# Nanobody mutations against a Pseudomonas DUF7716 protein

The target is a DUF7716 domain-containing protein from Pseudomonas.

Target sequence: MKYNKTIKLADLIDFLKTQKKTLTYCVYGKGSSDKATLETDCVIDEYSEITDDDEEIFPENITQNNLEFWFTDELLEDVTFNVLKQKKSATNEEILKAIKHYNERDSFMDL

Starting nanobody (VHH), numbered sequentially: DVQLVESGGGLVQPGGSLRLSCAASGFNFSLRGMGWFRQAPGKEREFIGGIGWRGGLTYYAVSVKGRFTISRDNSKNTLYLQMNSLRPEDTAVYYCAASRGRRRPEDNEPAYWGQGTLVTVSS

Co-folded model of the target and the binder:
């Protein structure tokens, strides 16, 4: 996995299912993550920095391409782990649904 | 002005419990990951656990996993550490710390530190 690389959300979820850690990252995309599907493009990049004035500064490529912050790696990893503990055979659709549920509700989804 | 103020430290017997609080002010608490560190006499400061900006995404050092629980209340700008099954080796000054971002502040240098609260575990 590399920063500033466009991938399909399905491919990101395939990677998450391996439960391997390679980078510290966030996921960005065009528009709201609520409308994303497995075929939607997303971009992997660094975390924003938060200044002493509480201004959030995103990576240059994210800002220049008008991308929105979607998910942290922590959210994605913890939700995926939780889903797989409930159902080892969980599909990418089930994992995406759980990610969106957590992002909206601040709680893990029961399958 | 940024402040992180820990409280709840004290003397406790082995096997006992304590709950630490960290009151935050002067910055947007809900945007930042938070963490607990400790420093025993003569030792380097040690990361013991962290919590992401959303509150359910916790991580613990092996030495405290299963005994300590981190939580946060973003409506009260407060971070908590519940310490159970305390051991003499848990004796340390405990520090609250705020991350430079949404991620819990593991080994990365935090943006802000509290002054610490002393926990002594002794018979």
């Amino acid at each position: 996995m590399k920063y500033n690389k466009t991938i399909k959300l399905a491919d990101l979820i395939d990677f998450l299912k391996t439960q391997k850690k390679t980078l510290t990252y966030c996921v960005y995309g065009k528009g709201s993550s609520d409308k994303a599907t497995l075929e939607t493009d997303c971009v992997i990049d660094e975390y924003s920095e938060i200044t002493d004035d509480d201004e959030e500064i995103f990576p240059e490529n994210i800002t220049q391409n008008n991308l929105e912050f979607w998910f942290t790696d922590e959210l994605l990893e913890d939700v995926t782990f939780n889903v797989l503990k409930q159902k080892k055979s969980a599909t990418n659709e089930e994992i995406l649904k759980a990610i969106k549920h957590y992002n909206e509700r601040d709680s893990f989804m029961d399958l | 002005d940024v402040q992180l103020v820990e409280s709840g430290g004290g003397l406790v017997q082995p096997g006992g419990s304590l709950r630490l609080s960290c009151a935050a002010s002067g910055f947007n608490f809900s945007l930042r990951g938070m963490g607990w560190f400790r420093q025993a006499p003569g030792k380097e400061r040690e990361f013991i656990g962290g919590i992401g900006w959303r509150g359910g995404l916790t991580y613990y050092a092996v030495s405290v996993k299963g005994r300590f629980t981190i939580s946060r209340d973003n409506s009260k700008n407060t971070l908590y550490l519940q310490m159970n099954s305390l051991r003499p080796e848990d004796t340390a000054v405990y520090y609250c710390a705020a991350s430079r971002g949404r991620r819990r502040p593991e080994d990365n240098e935090p943006a802000y530190w509290g002054q610490g609260t002393l926990v002594t575990v002794s018979s």

All structures and all effects of mutations on binding are computational predictions rather than measurements.

## CDR2 and the backbone contact in CDR3

Trial 1 logs p.Trp53Tyr in the binder's CDR2, and predicted affinity for the target improves. Tryptophan rests against target Phe69, while tyrosine keeps that contact and also reaches target Thr72. Elsewhere, hydrogen bonds appear from binder Arg54 to target Asn103 and from binder Arg103 to target Thr24. The smaller ring may let the loops settle more closely against the surface. Tyr53 is carried forward.

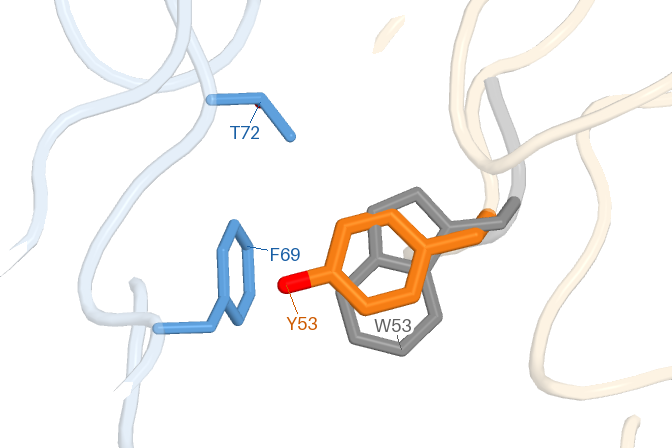
Close-up of p.Trp53Tyr, with the old side chain in gray, the new one in orange, and target Phe69 and Thr72 in blue. The close-ups each come from a single predicted structure, whose polar contacts are dashed; a bond that most other predictions lack is treated as absent in the text.

Trial 2 evaluates p.Gly52Asn for its effect on binding, and the prediction is strongly unfavorable. Binder Gly52, in CDR2, only grazes target Glu74. With asparagine there, the nanobody cannot be placed reliably on the target, so there are no new contacts to interpret. The loop may depend on glycine's small size or backbone freedom. Gly52 stays.

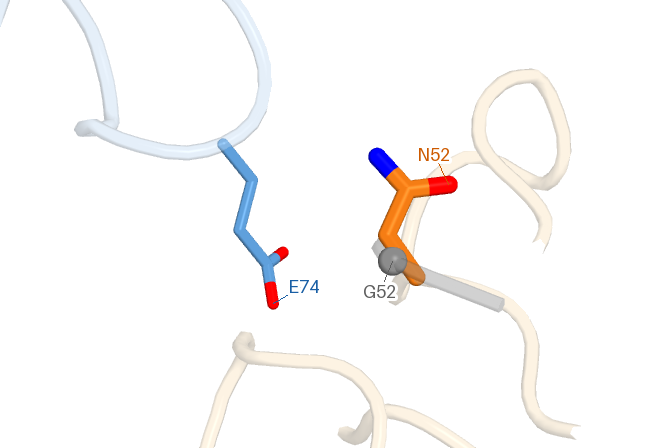
Close-up of p.Gly52Asn with target Glu74.

Trial 3 concerns p.Arg100Gly in CDR3, which leaves predicted affinity about as it is. Binder Arg100 forms a backbone-to-backbone hydrogen bond with target Ile50, whereas glycine merely brushes that residue. Binder Arg32 also loses its hydrogen bond to the backbone of target Thr51, and binder Arg103 loses its hydrogen bond to target Thr24 and its packing against target Glu74. These losses carry no evident cost, which suggests that the Arg100 side chain is dispensable. With no gain, the mutation is not kept.

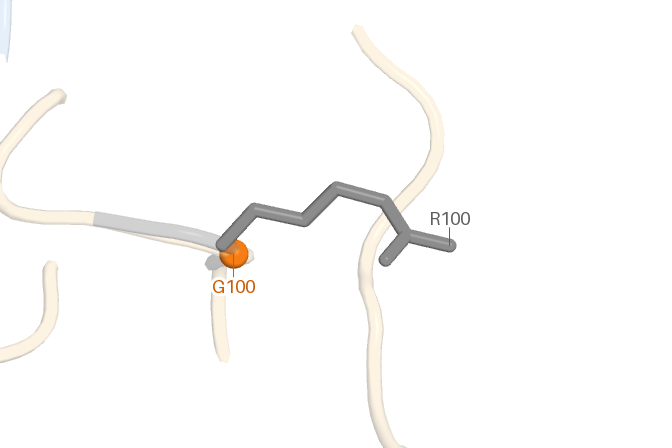
Close-up of p.Arg100Gly in the binder.

For trial 4, p.Leu57His in CDR2, the affinity prediction is an improvement over the best design so far. Leucine lies against target Leu75, Asp78 and Tyr102. Histidine instead sits against target Glu74 and Asp78 and hydrogen-bonds to Asp78. A polar ring plausibly suits this acidic helix better than a purely hydrocarbon side chain does.

Other contacts shift too. Binder Asn28 gains packing against target Asp54, while binder Tyr53 loses its contact with target Thr72, binder Arg103 its hydrogen bond to target Thr24, and binder Arg104 its salt bridge to target Asp78. His57 is carried forward with Tyr53.

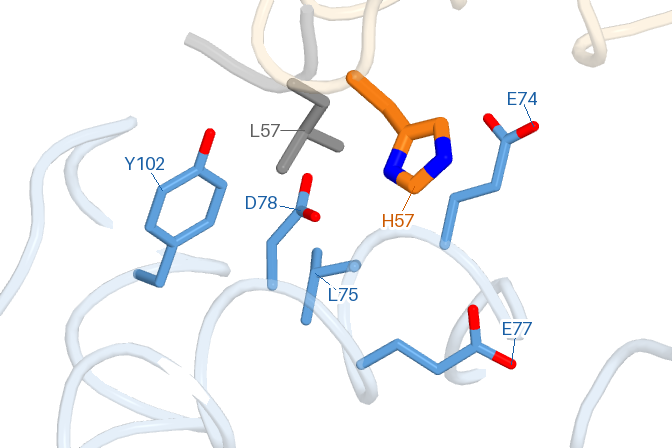
Close-up of p.Leu57His with target Glu74, Leu75, Glu77, Asp78 and Tyr102.

## Along CDR3

If we introduce p.Arg100Met, as in trial 5, we see looser predicted binding. Methionine retains the backbone hydrogen bond to target Ile50, so the contacts do not explain the decline. One possibility is that a nonpolar side chain is poorly suited to this acidic stretch of the target. Arg100 stays.

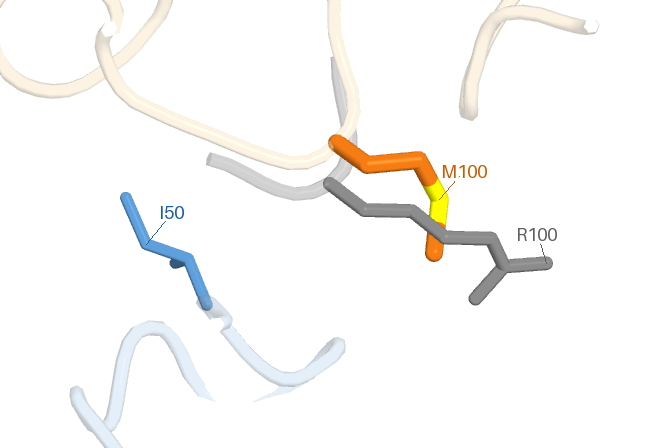
Close-up of p.Arg100Met with target Ile50.

Trial 6 enters p.Asp107Tyr; relative to the best design so far, predicted binding is essentially unchanged. Neither aspartate nor tyrosine makes a persistent contact with the target, although binder Tyr53 regains its contact with target Thr72. Position 107 appears to lie outside the binding surface, which would explain why so different a side chain matters so little. Asp107 is retained.

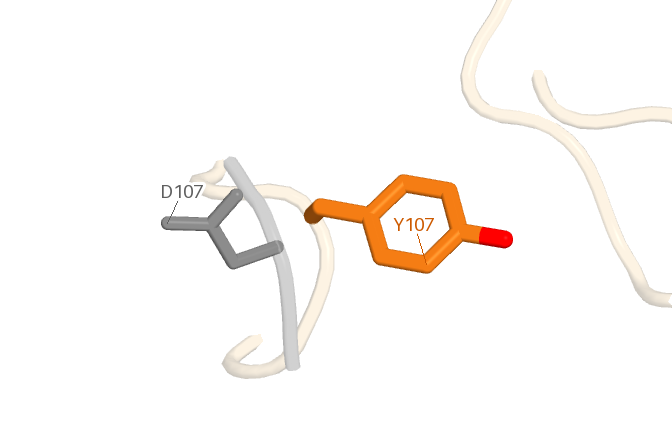
Close-up of p.Asp107Tyr in the binder.

Trial 7 logs p.Arg100Lys, and predicted affinity is roughly maintained. Lysine preserves both the positive charge and the backbone hydrogen bond to target Ile50. Since glycine is also tolerated and methionine does worse, avoiding a hydrophobic side chain may matter more here than supplying a charge. The design keeps Arg100.

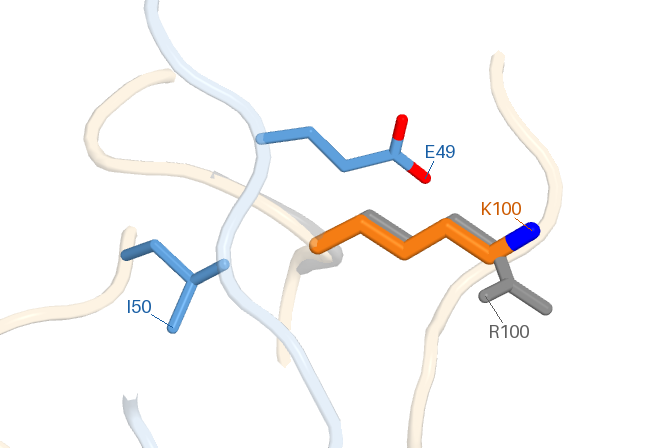
Close-up of p.Arg100Lys with target Glu49 and Ile50.

## The arginines of CDR2 and CDR3

Trial 8 evaluates p.Arg102Met in CDR3, and the call on predicted binding is strongly unfavorable. Binder Arg102 lies against the rings of target Tyr47 and Phe69 and forms a salt bridge with target Glu56. The methionine variant yields no dependable bound arrangement. Methionine is long and flexible but lacks arginine's flat, charged end, which probably serves both the aromatic rings and the acid. The mutation is dropped.

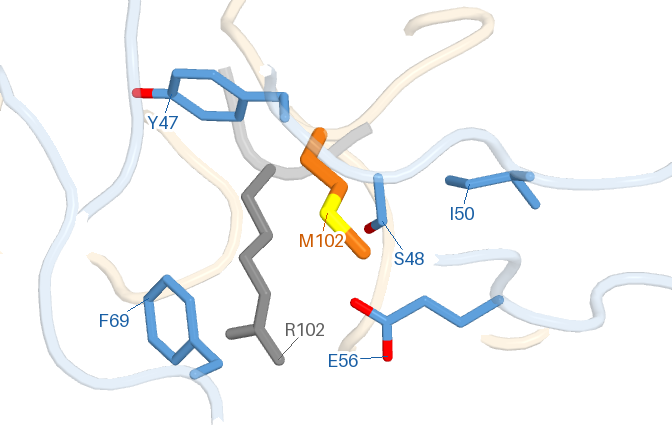
Close-up of p.Arg102Met with target Tyr47, Ser48, Ile50, Glu56 and Phe69.

Trial 9 concerns p.Arg54Gly in CDR2, which greatly weakens predicted affinity. Binder Arg54 hydrogen-bonds to the backbone of target Tyr102 and Asn103, meets the Asn103 side chain through packing and hydrogen bonding, and forms a salt bridge with target Asp106. Glycine has no lasting contact with the target. Losing this network is the likely cause, perhaps compounded by a more flexible loop. Arg54 stays.

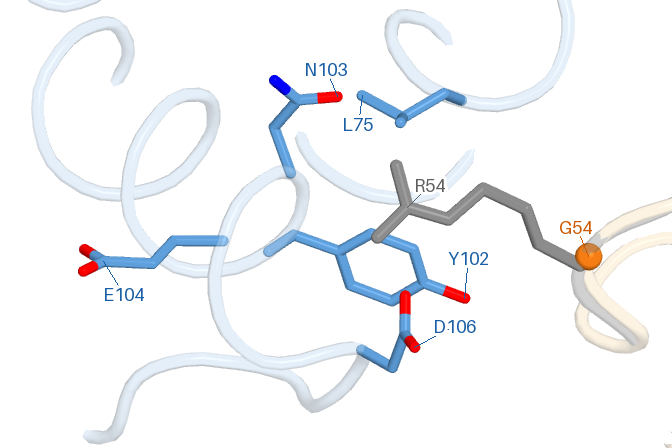
Close-up of p.Arg54Gly with target Leu75, Tyr102, Asn103, Glu104 and Asp106.

For trial 10, p.Arg100Leu, the affinity prediction is a decline from the best design so far. The backbone hydrogen bond to target Ile50 survives, but binder Leu31 no longer rests against that residue. Leucine and methionine both do worse at position 100 while glycine and lysine are tolerated, consistent with a penalty for nonpolar bulk. The mutation is not kept.

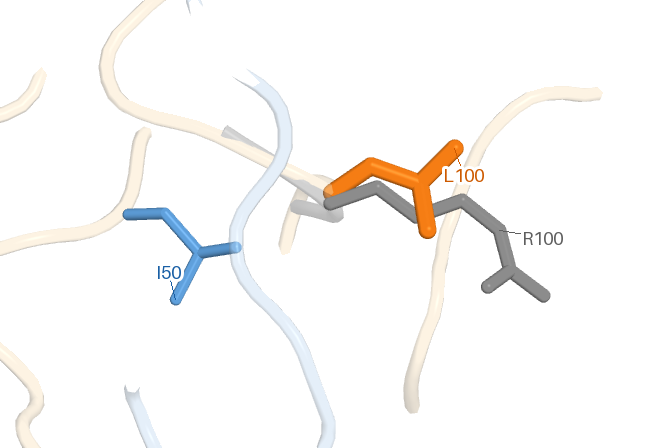
Close-up of p.Arg100Leu with target Ile50.

If we introduce p.Arg103Tyr in CDR3, as in trial 11, modelled binding becomes looser. Arginine contacts target Thr24 and Tyr47 and forms a salt bridge with target Glu74. Tyrosine keeps only the Tyr47 contact. Aromatic packing apparently cannot make up for the lost charge pairing and the reach to Thr24, and binder Arg103 is retained.

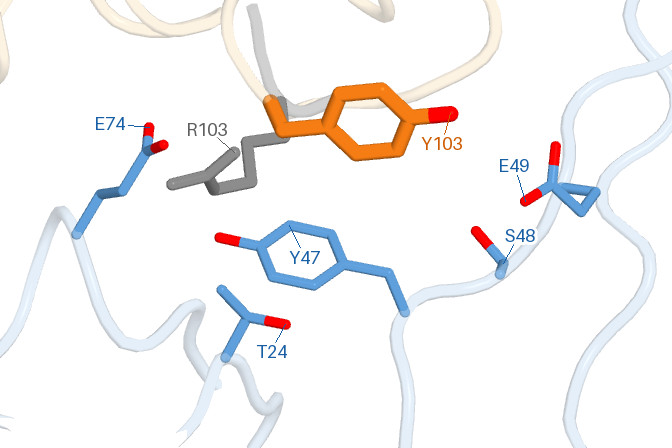
Close-up of p.Arg103Tyr with target Thr24, Tyr47, Ser48, Glu49 and Glu74.

## Around target Tyr47 and Ile50

Trial 12 enters p.Leu31Glu in CDR1; relative to the best design so far, predicted binding deteriorates. Leucine nestles against target Ile50 and Asp54. Glutamate makes only glancing contact with Ile50, and binder Asn28 loses its packing against target Asp54. The mutation probably costs hydrophobic contact while also bringing a negative charge near target Asp54 and Glu56. Leu31 stays.

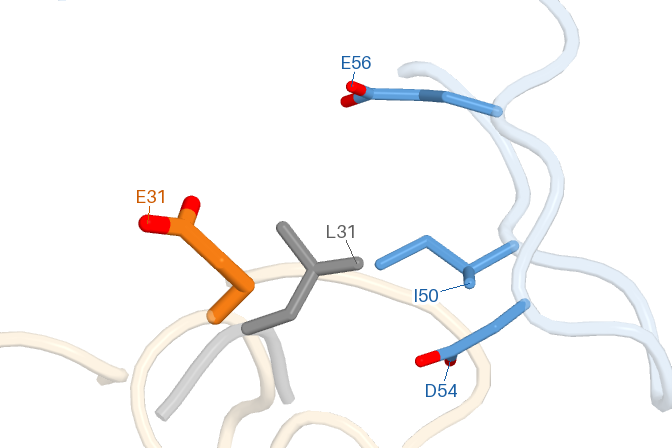
Close-up of p.Leu31Glu with target Ile50, Asp54 and Glu56.

Trial 13 logs p.Gly101Ser in CDR3, and predicted affinity improves. Glycine skims target Ser48 and Ile50, whereas serine settles against target Tyr47. No new hydrogen bond appears, so the benefit may come from filling a small gap or from restraining the loop that holds binder Arg102 and Arg103. Ser101 is carried forward with Tyr53 and His57.

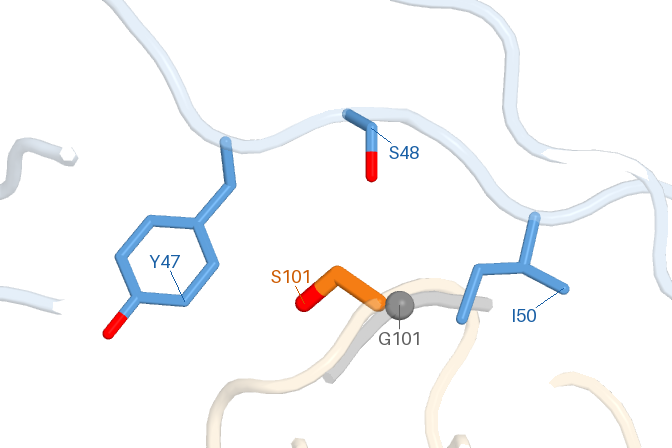
Close-up of p.Gly101Ser with target Tyr47, Ser48 and Ile50.

## CDR2 and the target helix at Glu74 and Asp78

Trial 14 evaluates p.Gly52Val, and its predicted effect on binding is unfavorable. Like glycine, valine hardly reaches target Glu74, but the surrounding contacts rearrange. The backbone of binder Gly55 gains a hydrogen bond to target Tyr102, and binder Tyr59 gains packing and a hydrogen bond with target Glu74. Meanwhile, binder His57 loses its backbone hydrogen bond to target Asp78, binder Ser101 its contact with target Tyr47, and binder Arg102 its contact with target Thr72.

Together with the asparagine result, this suggests that added bulk at position 52 disturbs how the loops sit, whether it is polar or not. Gly52 is retained.

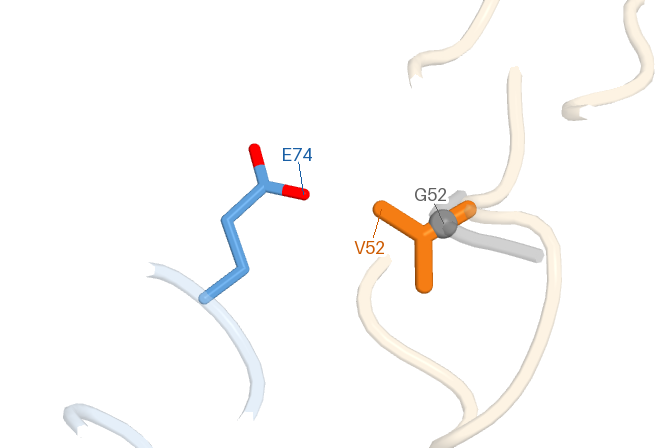
Close-up of p.Gly52Val with target Glu74.

Trial 15 concerns p.Arg54Tyr, which leaves predicted affinity about the same. Tyrosine gives up arginine's polar network with target Tyr102, Asn103 and Asp106. It instead lies against target Glu74, Leu75 and Tyr102, hydrogen-bonding to the backbone of Glu74 and Leu75 and to the side chain of target Asp78. These contacts seem to compensate, where glycine offers nothing in return. With no advantage to the exchange, Arg54 stays.

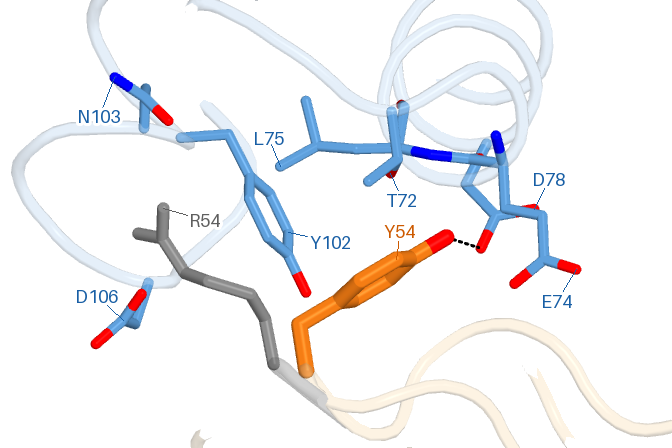
Close-up of p.Arg54Tyr with target Thr72, Glu74, Leu75, Asp78, Tyr102, Asn103 and Asp106.

For trial 16, p.His57Ala, the affinity prediction shows no real departure from the best design so far. Alanine still touches target Glu74 but loses histidine's packing and hydrogen bonds with target Asp78. Those interactions therefore look dispensable, and the gain in trial 4 may owe more to removing leucine from an acidic surface than to adding histidine. His57 is retained.

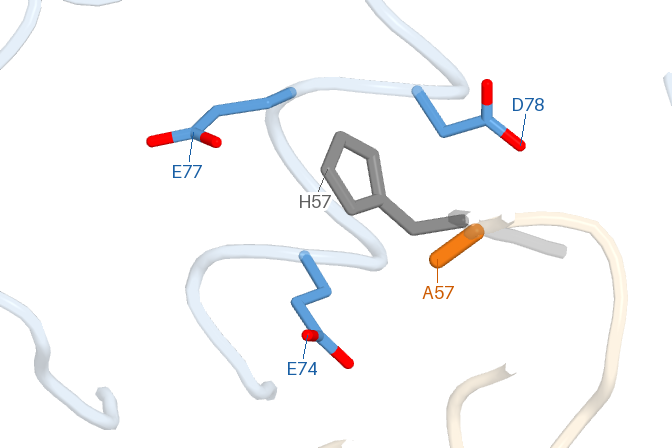
Close-up of p.His57Ala with target Glu74, Glu77 and Asp78.

## The interface as a whole

The best design of the series is p.Trp53Tyr + p.Leu57His + p.Gly101Ser, which ranks far above the starting nanobody in predicted binding and has a confidently modelled interface.

Final sequence: DVQLVESGGGLVQPGGSLRLSCAASGFNFSLRGMGWFRQAPGKEREFIGGIGYRGGHTYYAVSVKGRFTISRDNSKNTLYLQMNSLRPEDTAVYYCAASRSRRRPEDNEPAYWGQGTLVTVSS

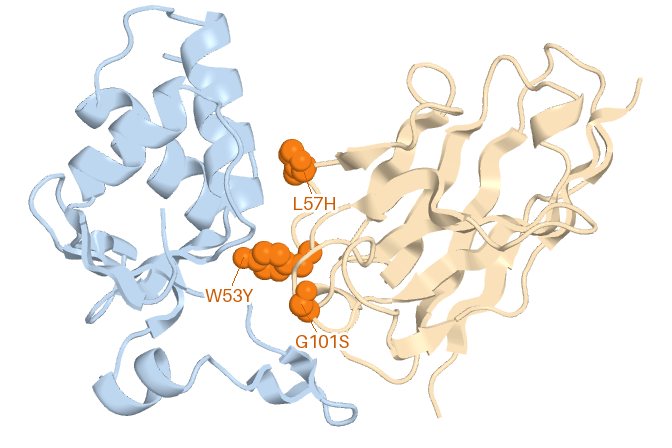
The whole final complex, with the target in pale blue, the binder in pale orange, and side chains that differ from the start as orange spheres.

The predictions favor a binder that meets this acidic target with positive charge while covering its exposed aromatic and aliphatic residues. In CDR3, they favor arginine at 102, against target Tyr47, Phe69 and Glu56, and at 103, paired with target Glu74. Serine at 101 adds packing against target Tyr47. In CDR1, leucine at 31 covers target Ile50. Binder Asn28 and Arg32 engage target Asp54, and binder Arg104 pairs with target Glu74, although no trial tests these positions.

In CDR2, the predictions favor glycine at 52, tyrosine over tryptophan at 53, and histidine or alanine at 57 in place of leucine. Position 54 does best with a large side chain that can hydrogen-bond, either arginine or tyrosine. Back in CDR3, position 100 accepts arginine, lysine or glycine, and 107 accepts aspartate or tyrosine.

The binder changes to avoid, according to the predictions, are added bulk at 52, a hydrophobic side chain at 100, an acid at 31, removal of the side chain at 54, and uncharged replacements for Arg102 or Arg103.